Designing a minibinder against a Bartonella ABC-type ATPase

Target, an ABC-type ATPase from Bartonella: MQPELWIIAGVNGAGKTTFTTCRKFKMPIVNPDVLPGAPVEQGIAAVKQREALVKAQQSFAVETTATGNVFLKKVQDIKNQGFRINLVYIGLDSAKTSGLRVRSRVKSGGHNIVKEDIERRYPRSMANLPKLMEIADLSLVFDNSTSRAYSLVLHRDKGHVQFIRKDLPQWAVKAIPEKILFLNSEDKSG

Starting binder: MTLKEQMEEMLRSEAKRLGPGDPDVRRLRRALEKLPGASPEEQGKAAFFWMLLIYRRSRRRAR

A model of the two together, with the target as the first chain:
């Protein structure tokens, strides 16, 4: 059976953990935030865990903001080792919404670096979304900007758009190239 | 289109294709029945279940 990598991606506060904590998601989940140690040690442990799962050809999920270019190369490497890549991206309408969601869950003051990280990570995550879609075999893009959300924006399977929401959120229009959003790029009659 | 409306559309399609007695069709129907007035946590679980149905359909086409 082909091993699978599930990439649960989105900015801080997007609602990724709801997806990864569901009991029907029965596979190892690599999330540095739940590993012991300081942030550097958590990162090293997460890399080791991921590499072991890839070597074992065992299906797993990662929870990530998807902000680093190194991550994109790692995903491509994993795909080249025979993994099917499933992308779930959960978007928010703004960095402000991300910050409000983070503060709502963690009522700790005095972390200016956290705010700066949110502002820095938001555009980087959006810039990487189409790049991840090009690697992934399955892409599911959700909007979680409102309290009654998790509305599907885009379903793309092996390069073919299966569903695109009629009333696209503005963040999705900005983040996803029109050629991916619309299937009318081939007009031989024109 | 809301999550509820999207799930309703899939329920109609899957019930027609697989029959109303199919375990996944029954689970989807139950998830939809609980969605009105659902808490944010319950909404997230419904979205996760719907994601799994989309994934399973994708895998069936690969065969």

All structures and effects on binding here are computed estimates, untested by experiment.

Is the Lys45Glu/Leu52Met variant predicted to bind better than its parent, the starting design?

Result: No, it is predicted to be comparable, and the parent stays. In the binder's third helix, position 45 trades a glancing contact with target Thr18 for one with Cys22. Leu52 only grazes target Lys24, whereas Met52 rests against target Trp6, a hydrophobic contact that brings no evident gain.

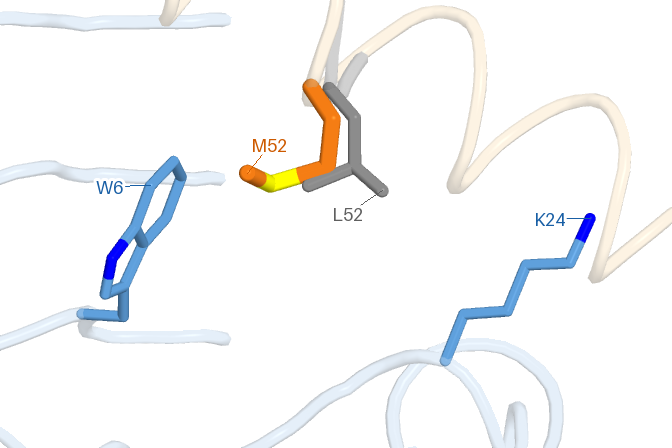
Leu52Met near target Trp6 and Lys24, with the old side chain gray, the new one orange and target residues blue. The close-ups each come from a single predicted structure, whose polar contacts are dashed; the discussion ignores those that don't recur across predictions.

Is it true that Met51Ile/Arg59Lys would leave binding unaffected?

Result: No, predicted binding drops, and neither edit is kept. In helix 3, Ile51 retains methionine's contacts with target Trp6, Phe19, Val88 and Leu140 but exchanges Phe25 for Phe142. Lys59 preserves the salt bridge to target Glu4 but loses arginine's packing against Arg84. Either isoleucine's branched shape or that lost packing could be responsible.

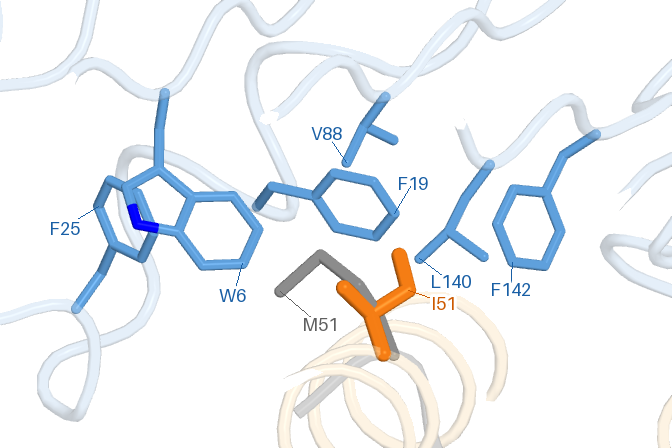
Met51Ile among target Trp6, Phe19, Phe25 and Phe142.

Assume Pro40Lys/Gln43Lys/Phe48Tyr is introduced. Is binding predicted to drop?

Result: Yes, it is predicted to drop, so the parent stays. In the parent's third helix, Pro40 has no lasting target contact, Gln43 leans on target Arg148, and Phe48 nestles among target Phe19, Cys22, Lys24 and Phe25. The variant cannot be placed reliably, so contacts do not explain the loss.

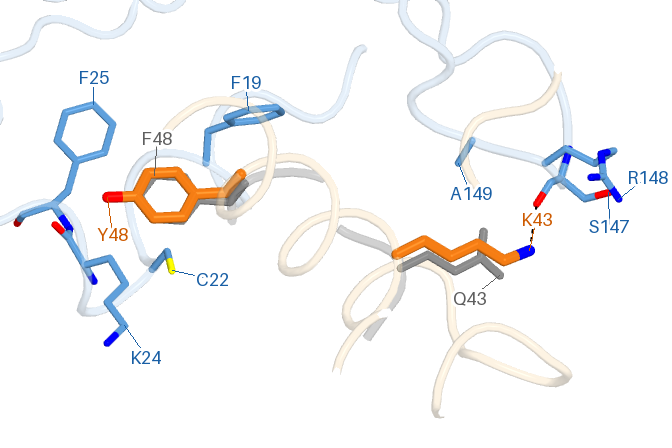
Phe48Tyr and Gln43Lys with target Phe19, Phe25 and Arg148.

Is Leu3Ile/Gln43Lys/Ser58Gln a stronger or weaker binder than the parent?

Result: Weaker, by prediction, and it is set aside. The parent's Leu3, in helix 1, brushes target Ala149 to Ser151, while Ser58, in helix 3, hydrogen-bonds to target Arg84 and Asp157. A longer glutamine might spoil those bonds, but the variant's placement is too uncertain to tell.

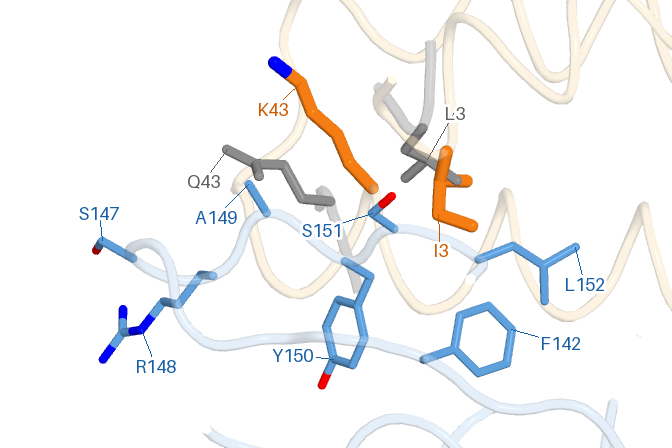
Gln43Lys and Leu3Ile beside target Ser147 to Leu152.

Would Met10Phe/Gln43Lys tighten or loosen the grip on the target?

Result: It is predicted to tighten it, and this variant becomes the parent. Lys43 lies against target Ala149, where glutamine met Arg148. Position 10, in helix 1, has no stable target contact before or after, so any benefit from phenylalanine may arise within the binder. Neither edit can be credited alone.

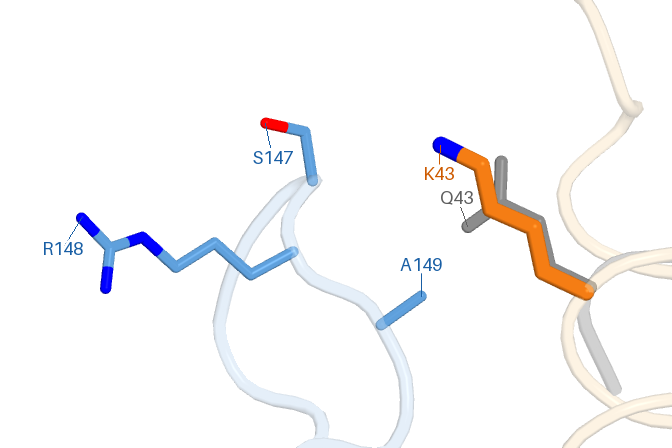
Gln43Lys beside target Ser147, Arg148 and Ala149.

Is Lys45Glu/Phe48Tyr/Trp50Phe predicted to be the better binder here?

Result: Yes, it is predicted to be better, and all three edits carry forward. Tyr48 keeps phenylalanine's packing and adds a hydrogen bond to the backbone of target Lys24. The smaller Phe50, also in helix 3, holds target Leu152 but gives up Phe142, and Glu45 makes no persistent contact. Elsewhere, binder Phe49 gains target Lys24 and binder Met51 loses target Val88. Which change helps is unresolved.

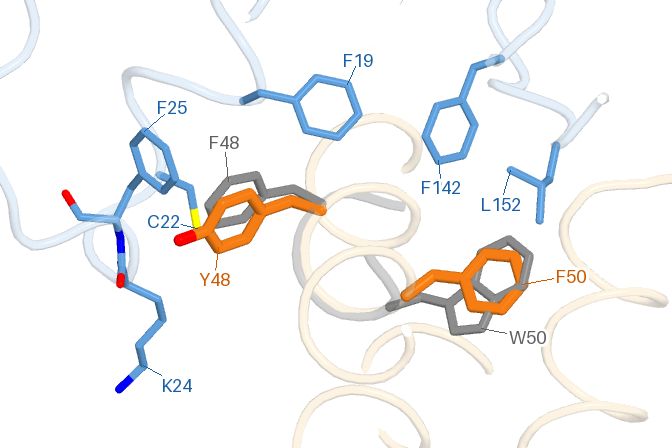
Phe48Tyr and Trp50Phe with target Phe19, Lys24, Phe142 and Leu152.

Is it true that Pro40Asn/Tyr48Leu/Ile54Met would leave binding unaffected?

Result: No, predicted binding falls sharply, and the parent stays. Leucine removes the ring that sits between target Phe19 and Phe25, along with its hydrogen bond. Methionine replaces Ile54, which meets target Leu140 and His155 from helix 3. Lost aromatic packing is a plausible cause, though no dependable arrangement of the complex emerges to confirm it.

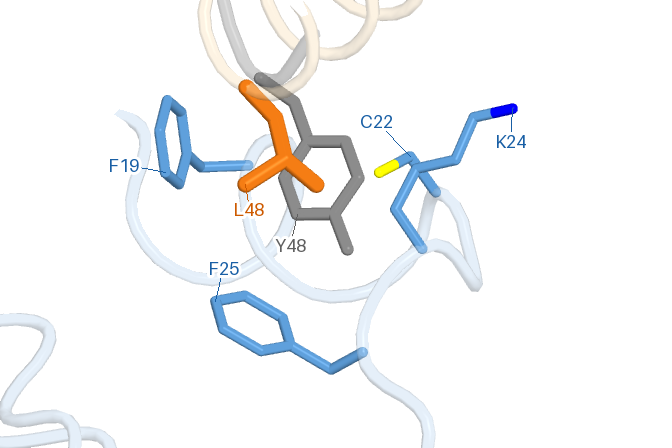
Tyr48Leu with target Phe19, Cys22, Lys24 and Phe25.

Assume Gly21Asp/Phe49Val/Met51Ala is introduced. Is binding predicted to drop?

Result: No, it is predicted to rise, making this the new parent. Met51 touches target Trp6, Phe19 and Leu140, whereas Ala51 touches Phe19 and Phe142. Val49 gives up target Lys24, and binder loop position 21 stays out of the interface. Small, helix-favoring alanine may seat the helix more comfortably, but its effect is not isolated.

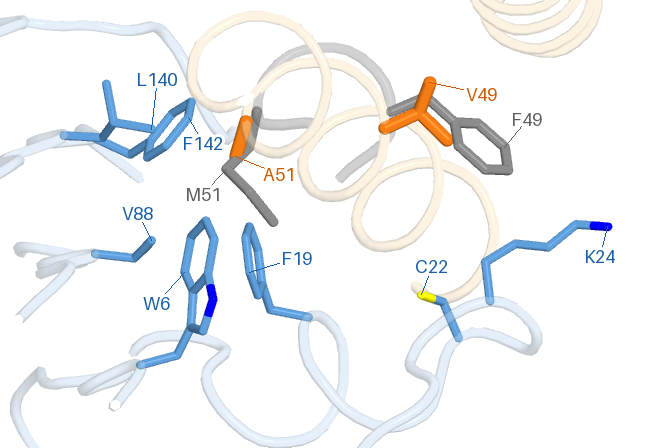
Met51Ala and Phe49Val with target Trp6, Phe19, Lys24 and Phe142.

Is Ala15Glu/Pro40Lys/Leu52Met a stronger or weaker binder than the parent?

Result: Neither, it is predicted to be about on par and is not kept. Position 15, in helix 1, remains outside the interface, and position 40 skims target Thr18 with either side chain. Met52 again reaches target Trp6 without evident benefit.

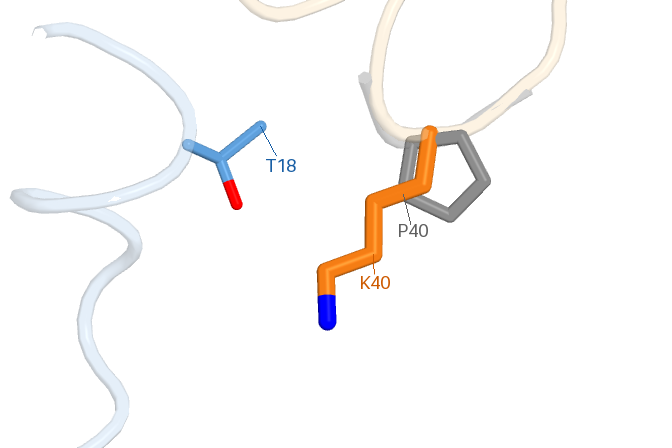
Pro40Lys near target Thr18.

Would Arg27Glu/Phe50Asp tighten or loosen the grip on the target?

Result: It is predicted to loosen it greatly, so the parent stays. Arg27, in helix 2, rests on target Lys24, and binder Phe50 covers target Leu152. The variant has no trustworthy placement, but putting a charged aspartate against a hydrophobic surface is likely to be costly.

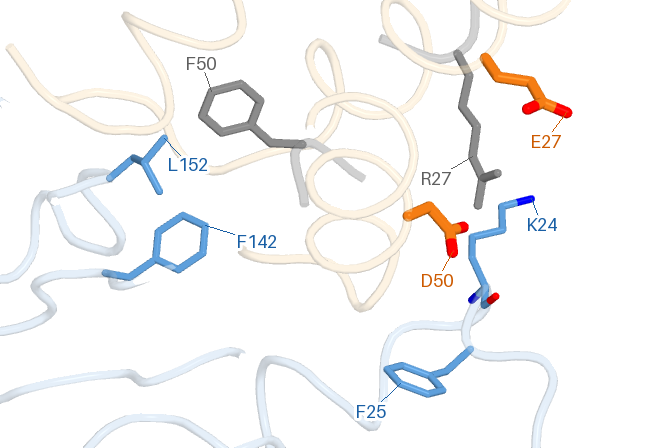
Phe50Asp and Arg27Glu laid onto the parent's pose, with target Lys24, Phe142 and Leu152.

Is Ser13Ala/Tyr48Phe predicted to be the better binder here?

Result: No, it is predicted to be comparable, and the parent stays. Position 13, in helix 1, does not engage the target. Phe48 keeps the ring's packing but loses the bond to target Lys24. Binder Gln6, Glu45 and Ala51 also lose packing with target Ser151, Cys22 and Phe19, respectively. The ring seems to matter more than its hydroxyl.

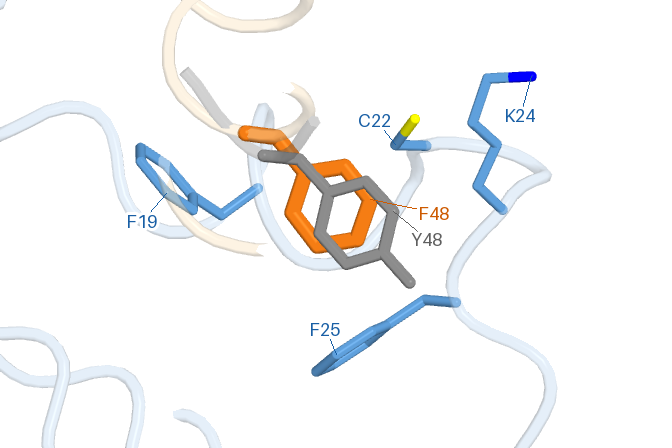
Tyr48Phe with target Phe19, Cys22, Lys24 and Phe25.

Is it true that Glu45Ser/Ala47Ser/Arg59Gly would leave binding unaffected?

Result: No, computed binding drops steeply, and the edits are discarded. In the current parent, Glu45 and Arg59 form salt bridges with target Arg23 and Glu4, while Ala47 fits against target Phe19 and Tyr150. The edits remove both charges, put a hydroxyl in a nonpolar spot and may destabilize helix 3. Any of these could contribute, and the variant's position is unresolved.

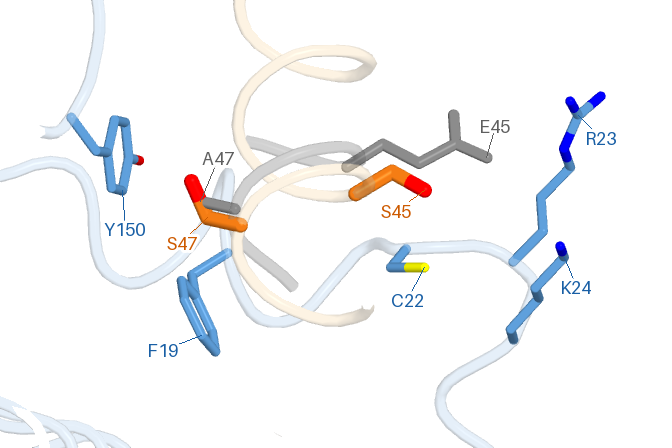
Ala47Ser and Glu45Ser with target Phe19, Arg23 and Tyr150.

Assume Glu41Lys/Gly44Ala is introduced. Is binding predicted to drop?

Result: No, it is predicted to stay level, and the parent is retained. Early in helix 3, position 41 only grazes target Thr18 with either charge. Ala44 settles against target Thr18 and Tyr150, which glycine scarcely reaches, while binder Ala51 loses target Phe19. These changes may offset each other.

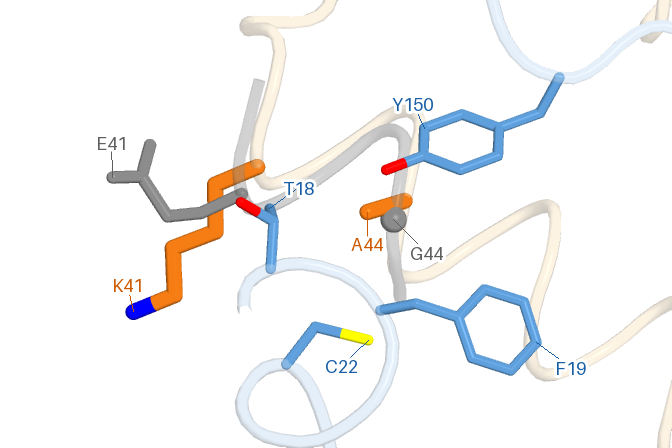
Gly44Ala and Glu41Lys near target Thr18, Phe19 and Tyr150.

Is Met1Arg/Lys43Ile/Phe50Ile a stronger or weaker binder than the parent?

Result: Much weaker, by prediction, and it is not kept. In the parent, the backbone of terminal Met1 hydrogen-bonds to target Ser151, and Lys43 bonds to the backbone of target Ser147. Isoleucine's side chain cannot make that second bond, and at position 50 it may cover target Leu152 less well than a ring. Without a reliable placement, both explanations are tentative.

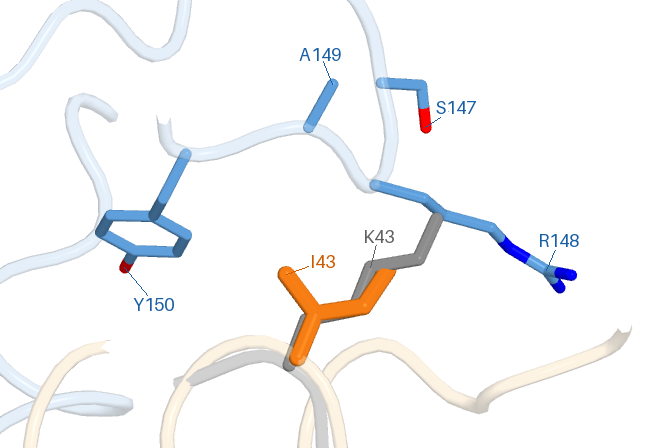
Lys43Ile beside target Ser147 to Tyr150.

Would Tyr48Phe/Arg57Ser tighten or loosen the grip on the target?

Result: Likely neither, as predicted binding is about the same, and the parent stays. Phe48 again keeps its packing without the hydrogen bond, and binder Ala51 loses target Phe19. Ser57, late in helix 3, gives up only a faint contact with target His155.

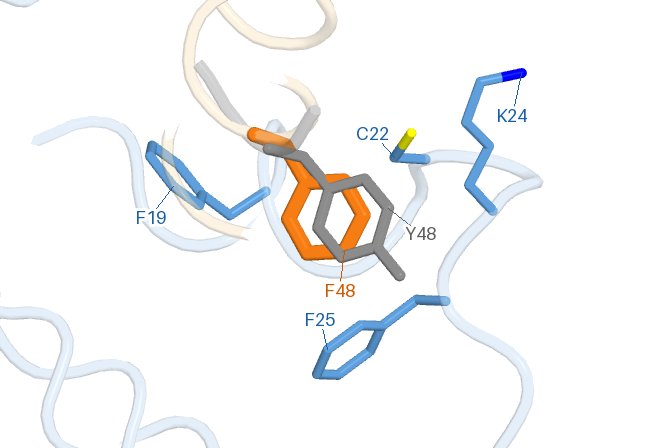
Tyr48Phe among target Phe19, Cys22, Lys24 and Phe25.

The best design carries Met10Phe/Gly21Asp/Gln43Lys/Lys45Glu/Phe48Tyr/Phe49Val/Trp50Phe/Met51Ala. It is predicted to bind far better than the starting design, with a confidently modeled interface.

Final binder: MTLKEQMEEFLRSEAKRLGPDDPDVRRLRRALEKLPGASPEEKGEAAYVFALLIYRRSRRRAR

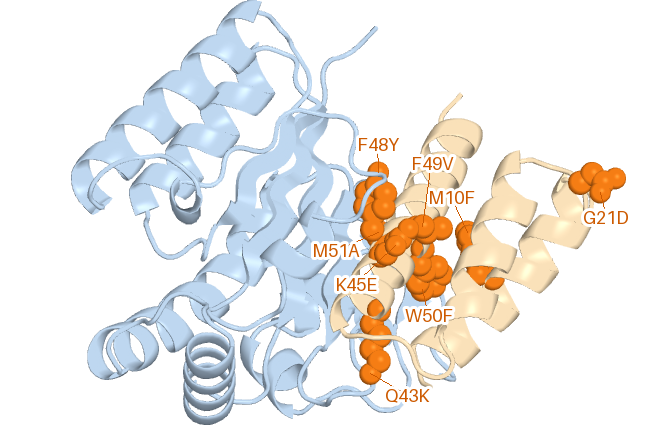
The final complex, with the target pale blue, the binder pale orange and side chains that differ from the start as orange spheres.

The predictions favor a binder whose third helix carries the interface, although grouped edits leave individual contributions uncertain. They favor tyrosine or phenylalanine at 48 against target Phe19 and Phe25, phenylalanine at 50 against target Leu152, and small alanines at 47 and 51 beside target Phe19. Binder Ile54 extends the packing to target Leu140, and the unedited Tyr55 meets target Trp6 and Glu4.

Around this core, the favored design has polar links: binder Glu45 to target Arg23, Arg59 to target Glu4, Ser58 to target Asp157, Lys43 to target Ser147, and Met1 and Gln6 to target Ser151. Extra packing at binder positions 44 or 52 brings no clear gain. The predictions argue against combinations that remove the rings at 48 or 50, or that strip both salt bridges while making position 47 polar.